Shaping a minibinder against a PKD domain-containing protein

The surface our binder covers is a patch of beta strands bearing aromatic and small hydroxyl side chains, bordered by largely polar loops. It belongs to a PKD domain-containing protein from Flavobacterium.

Target sequence: MKNKIVFSMLFLGALLTGCSNDSVTEAPNYSDVTWYASTPLKTTENAVIGVGKAISIFDLSQGALSHEWKISEGSNFLKTGFKNGDGTGIPPDLTAFIDADKGLMTTDKTVYILYPTVGTYTITLKNTFKDKVIYKGDPEVESVLVDGVWVFEQTFTVTVI

Starting minibinder, 70 residues: QRKYYDAFARLLNALPFSDKELEKELKELKKEVKSYSKEERKFFSKIVKEHLEDIEVDEETYNKIMDVLQ

Here is the predicted structure of the unmutated complex.
């Protein structure tokens, strides 16, 4: 009896330990690729924004194994947590909030990108997934299987005027 | 599911720009969340928490957001 009970508890403990994955899967159990941007980012046309302005961009994908935003030289990630004003409606000088430590790539899902000079710039989203995902835009954009993972990689062009 | 993201995206857009815009979007979010089912609210709350981990909001702002989502 004593050995049998201890053996059963060890097996149950192992099964419960194996179920610890549940603590990291409280998100919906599905995969999806999508984003939101304050200046719409479309797969078929350039975004257009005024010089000195920023784009707010949110990767809203679900079930990603990894995530990355990459931007081209001359665009800048902003520090998060900043406050831009006192309610007067006067736009702040956003160059004071440039996050030089972040460089041109981040794994943050929520980013703000400043364009201090006119030109043409890129933003690249790269997500990986366990299962195939399809961006349900018009047109649809499929992820691609690479070394056992499904990769969704999309580059957007931003024209700053 | 994606229509729920629009309310959150408006909130995230307001965070860096003015407290007045933030208060406006919190009011609109509260009204919208009232119409959510329990499952929708739970799902939306999980998305919001995930994204707030990426940004540094002050404690007062964080509490205001989380109060709307309960």

All structures here are computed, so every effect on binding is a prediction rather than a measurement. Each step makes substitutions in the incumbent, the best binder so far, and is judged against it.

1. What does E56D do to a loop glutamate whose backbone hydrogen-bonds to target Thr80 and Gly81? It is predicted to be tolerated, and the incumbent stays. The binder shifts and Asp56 only grazes Thr80, suggesting these bonds are dispensable.

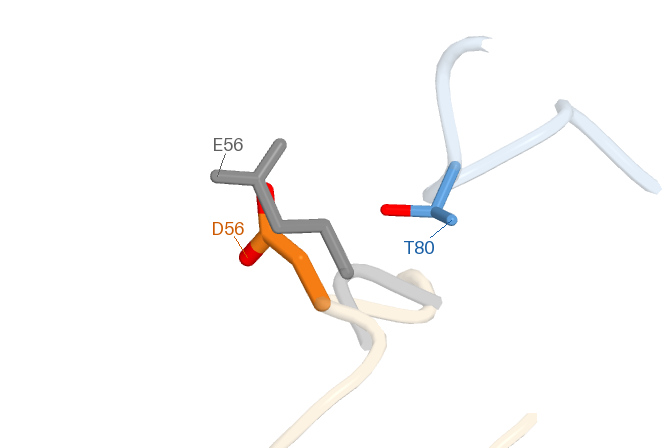
E56D beside target Thr80, with the old side chain gray, the new one orange and target residues blue. In every panel, a dashed line is a polar contact in that particular model; the text goes by what most predictions agree on, which may be fewer bonds.

2. What if E56K reverses the charge beside the same target residues? The rank is about level, so nothing is kept. Lys56 has no lasting contact in the shifted pose, and charge here seems to matter little.

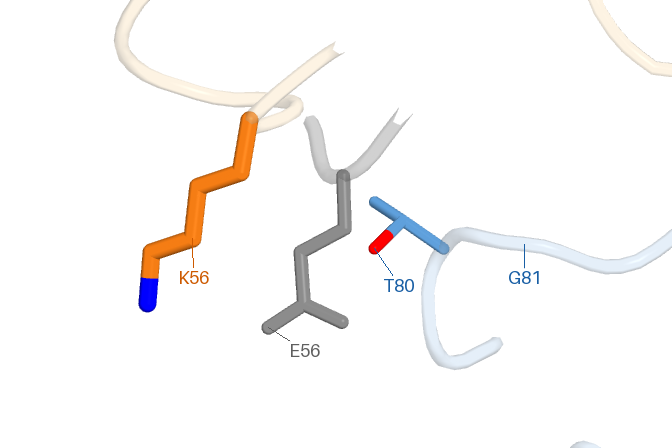
E56K with target Thr80 and Gly81.

3. How does F17E fare, replacing a ring that ends helix 1 and rests on target Asn84? It ranks better and becomes the incumbent. The binder shifts, and Glu17 hydrogen-bonds to Asn84 and, through its backbone, to target Lys83. A polar side chain probably suits this polar loop.

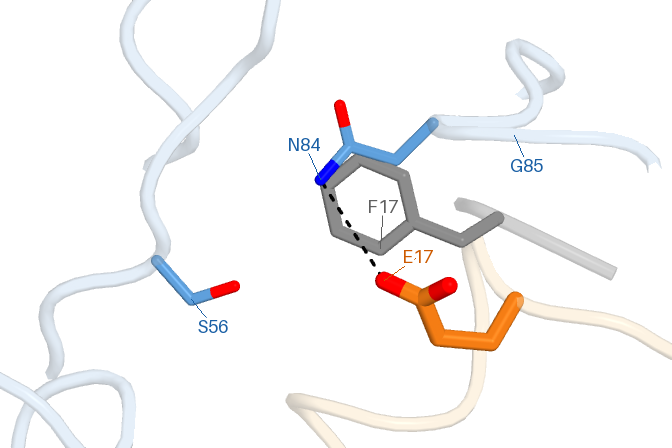
F17E with target Ser56, Asn84 and Gly85.

4. What follows from N13S+L15D+H51D, when Asn13 hydrogen-bonds to target Ser56, the Leu15 backbone to target Lys83, and His51 in helix 3 to the backbone of target Asp59? Predicted affinity decreases sharply. The model cannot place the binder reliably, and no substitution can be singled out.

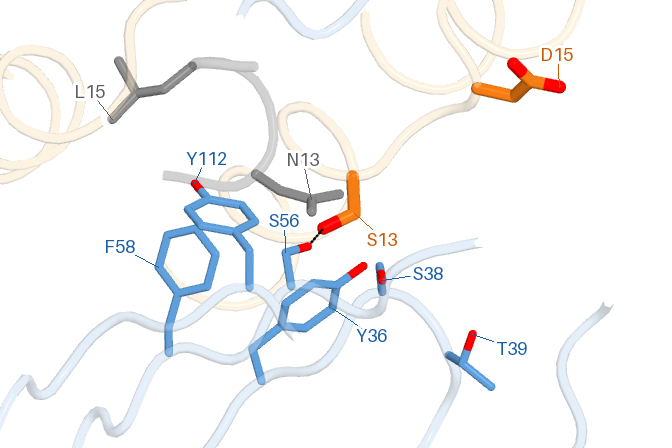
N13S+L15D with target Tyr36, Ser56, Phe58 and Tyr112.

5. What about F8M+A9L+D19R, where Phe8 lies against target Leu60, Ala9 against target Tyr36 and Phe58, and Asp19 pairs with target Lys83? The design ranks far worse, with no dependable pose. Crowding at position 9 or repulsion between Arg19 and the lysine could contribute.

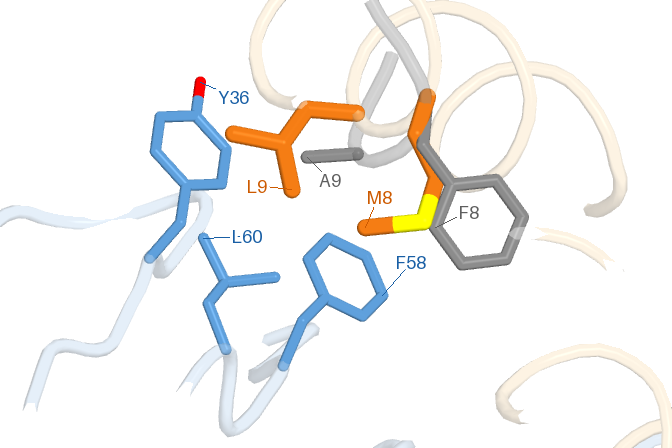
F8M+A9L with target Tyr36, Phe58 and Leu60.

6. How does L15Y+H51T+E56T compare, changing residues that hydrogen-bond to target Lys83, Asp59 and Thr80, respectively? By the model, it is far less likely to bind, and no convincing complex forms. Position 56 has accepted other changes, so suspicion falls on 15 and 51.

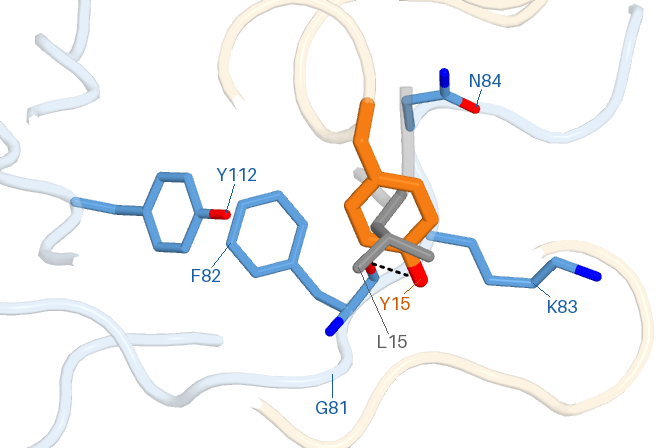
L15Y with target Phe82, Lys83 and Tyr112.

7. What comes of Y4R+N13H+E56D, given that Tyr4 has no stable partner, Asn13 bonds to target Ser56 and the Glu56 backbone to target Thr80? Predicted affinity increases, and all three are carried forward. His13 keeps the Ser56 bond while settling against target Tyr36, Ser38 and Phe58; Arg4 stays free, and Asp56 holds Thr80. The pose shifts, pairing binder Arg2 with target Asp32. A ring meeting aromatic neighbors is a plausible reason, though His13 is not tested alone.

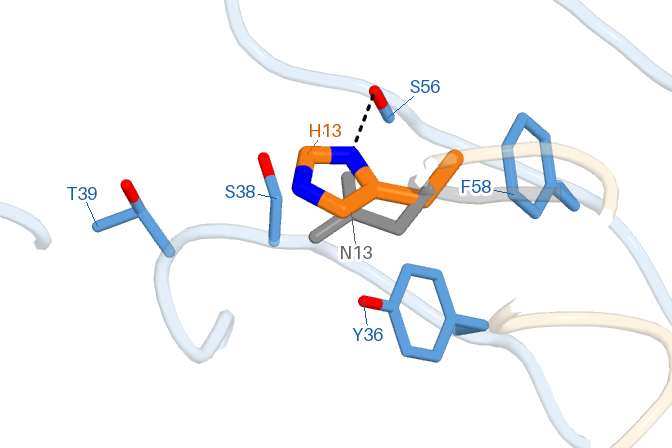
N13H with target Tyr36, Ser38, Ser56 and Phe58.

8. What does E40D do at a helix 3 position with no persistent target contact? It ranks about the same and is not kept. Asp40 is equally unengaged, which probably explains the indifference.

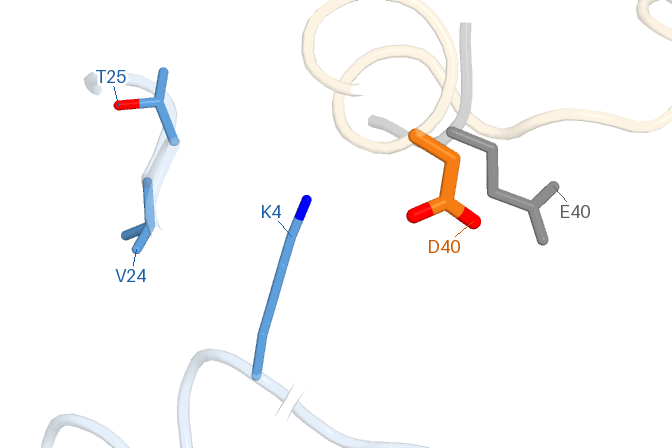
E40D with target Lys4, Val24 and Thr25.

9. Where does R4I+E17Q+I47M land, with Arg4 free, Glu17 bonded to target Asn84 and Ile47 against target Gln62? It ranks worse. Ile4 stays free, Gln17 retains the Asn84 bond, and Met47 meets target Leu60. The shifted binder loses the salt bridge from Arg2 to target Asp32 but gains one from Asp19 to target Lys83, so the contacts give no clear explanation.

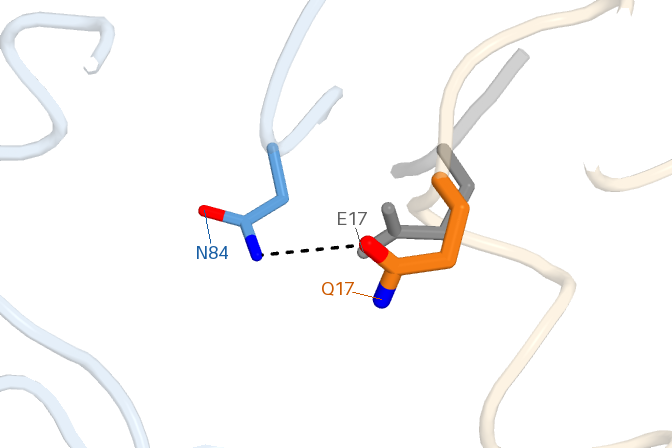
E17Q with target Asn84.

10. What happens when Y5T replaces a loop tyrosine lying against target Gln62? The substitution is predicted to be very damaging. Thr5 meets target Leu60 instead, the pose moves, and binder His13 leaves target Ser38. The large ring may help position helix 1.

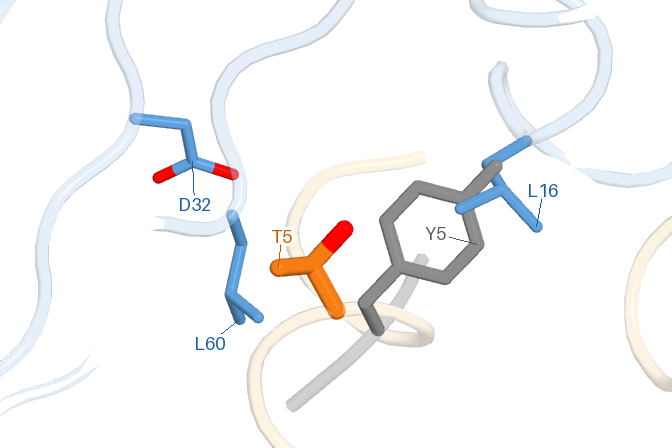
Y5T with target Asp32 and Leu60.

11. How does helix 1 respond to A9T+L12F+L15H, where Ala9 touches target Tyr36, Leu12 sits on target Phe58 and Thr110, and the Leu15 backbone bonds to target Lys83? The variant ranks far worse and has no trustworthy pose. Larger side chains may overfill this face, though their effects cannot be separated.

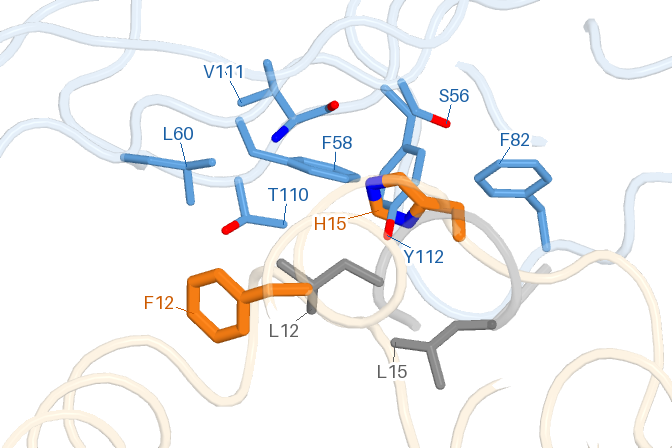
L12F+L15H overlaid on the earlier pose, with target Phe58, Phe82, Thr110 and Tyr112.

12. What of Q1M+P16S+E40D, where only Pro16 has steady contacts, resting on target Phe82 and Tyr112 and bonding backbone to backbone with target Asn84? The set is predicted to be advantageous and enters the incumbent. Ser16 preserves those contacts, Met1 brushes target Tyr30, Asp40 stays free, and binder Asp19 regains its salt bridge to target Lys83. Serine might relax the helix end, but the credit remains shared.

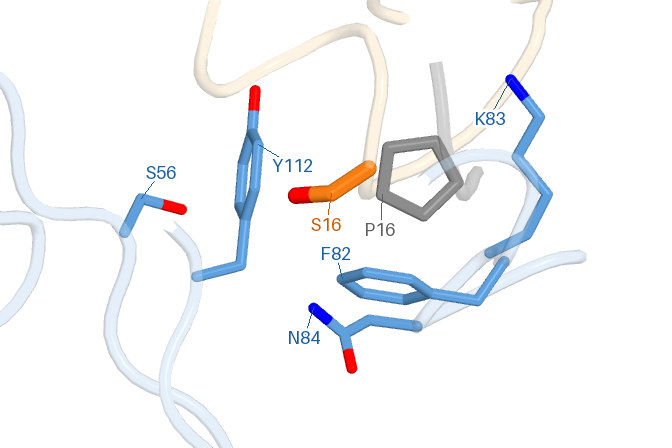
P16S with target Phe82, Asn84 and Tyr112.

13. What does H51N do alone, when His51 hydrogen-bonds to target Thr110 and the Asp59 backbone while leaning on target Lys109? Predicted affinity falls steeply, and the binder's placement becomes uncertain. Asparagine can also form hydrogen bonds, so histidine's reach and shape probably matter. Losing it could also account for steps 4 and 6.

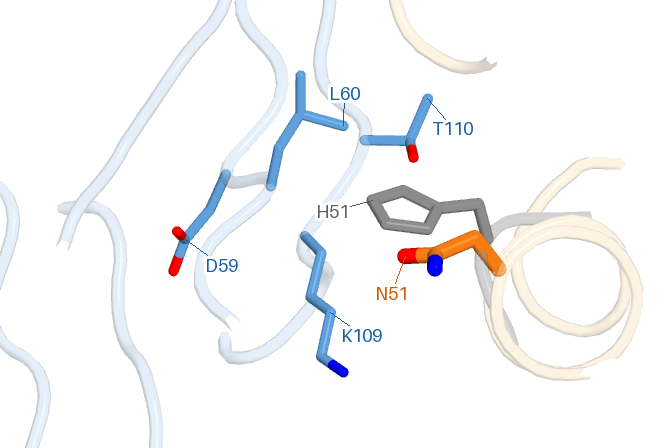
H51N overlaid on the earlier pose, with target Asp59, Lys109 and Thr110.

14. And E17F, now that Glu17 hydrogen-bonds to target Asn84 and makes backbone bonds with both it and target Gly85? The design ranks far worse. Phe17 only skims the surface, and in the shifted pose binder Leu15 and Ser16 lose their backbone bonds to the target loop. As in step 3, a polar residue appears to secure this helix end.

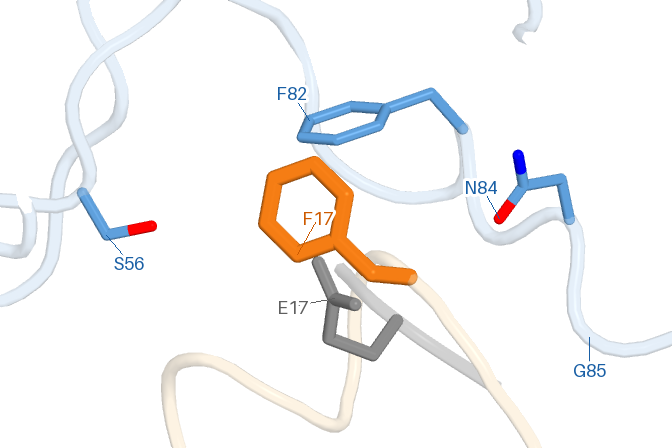
E17F with target Ser56, Asn84 and Gly85.

15. What results from R2K+K38S+F43D, where only Phe43 has a regular partner, target Gln62? The model makes binding much less likely. Lys2 forms a salt bridge with target Asp32, while Ser38 and Asp43 make no lasting contact. Losing the ring may outweigh the new charge pair, although nothing isolates it.

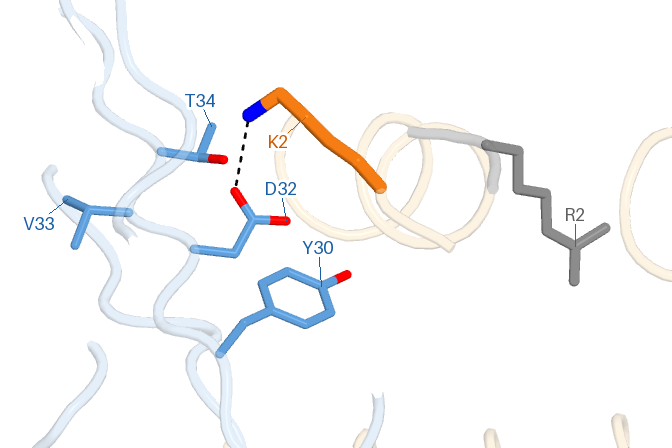
R2K with target Tyr30, Asp32 and Thr34.

16. How does D54E+I55V+D56N fare, with Asp54 against target Asp108 and bonded to the backbone of target Lys109 and Thr110, Ile55 on target Thr80 and Thr110, and the Asp56 backbone bonded to Thr80? Predicted affinity decreases. In a shifted pose Glu54 and Val55 add contacts, while Asn56 scarcely reaches Thr80. Glu54 still faces the like charge of Asp108, but the contacts do not settle the cause.

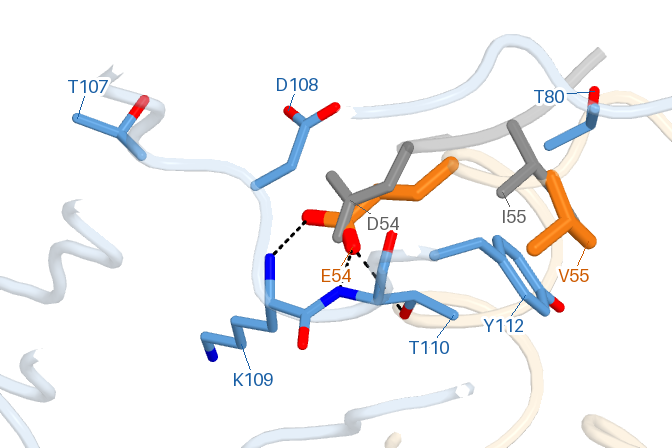
D54E+I55V with target Thr80, Asp108, Lys109 and Thr110.

17. What does R10A+L15S+H51I bring, with Arg10 unengaged, the Leu15 backbone bonded to target Lys83, and His51 to target Asp59 and Thr110? It is predicted to be severely damaging, leaving no reliable pose. Isoleucine cannot make histidine's side-chain hydrogen bonds, a likely cost, though the other substitutions may contribute.

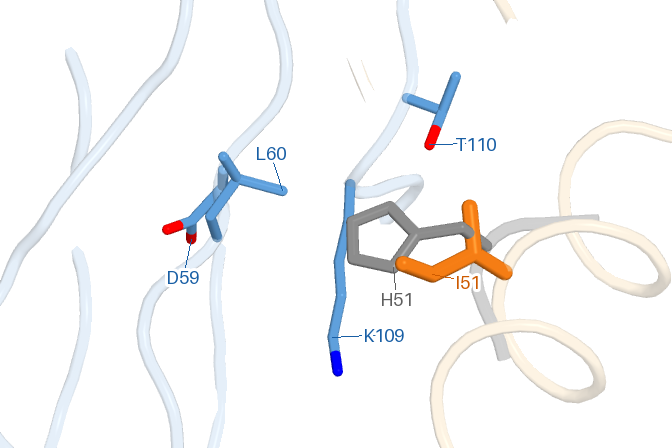
H51I overlaid on the earlier pose, with target Asp59, Lys109 and Thr110.

The best design is the incumbent from step 12, which carries Q1M+Y4R+N13H+P16S+F17E+E40D+E56D and ranks far better than the start, with a confidently modeled interface.

Final sequence: MRKRYDAFARLLHALSESDKELEKELKELKKEVKSYSKEDRKFFSKIVKEHLEDIDVDEETYNKIMDVLQ

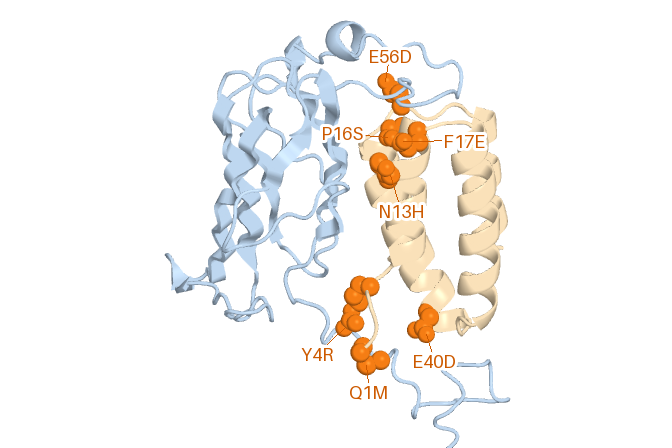
The final complex, target pale blue and binder pale orange, with side chains that differ from the start as orange spheres.

So what does this target want? On the evidence of single substitutions, the predictions favor binder His51 between target Asp59, Lys109 and Thr110, glutamate over phenylalanine at binder position 17 beside target Asn84, and tyrosine over threonine at binder position 5.

Combined substitutions give weaker support to the rest. Over the target's aromatic residues, the predictions favor a helix with small Ala9, aliphatic Leu12, a histidine ring at 13 and serine at 16. Around it, binder Phe43 meets target Gln62, and acidic Asp19 pairs with target Lys83. Binder positions 40 and 56 tolerate the single changes tried.

The predictions argue against replacing His51 and, less directly, against adding bulk at binder positions 9 and 12 or disturbing Leu15. They also warn against judging by contacts alone, since a design can gain new ones and still rank worse.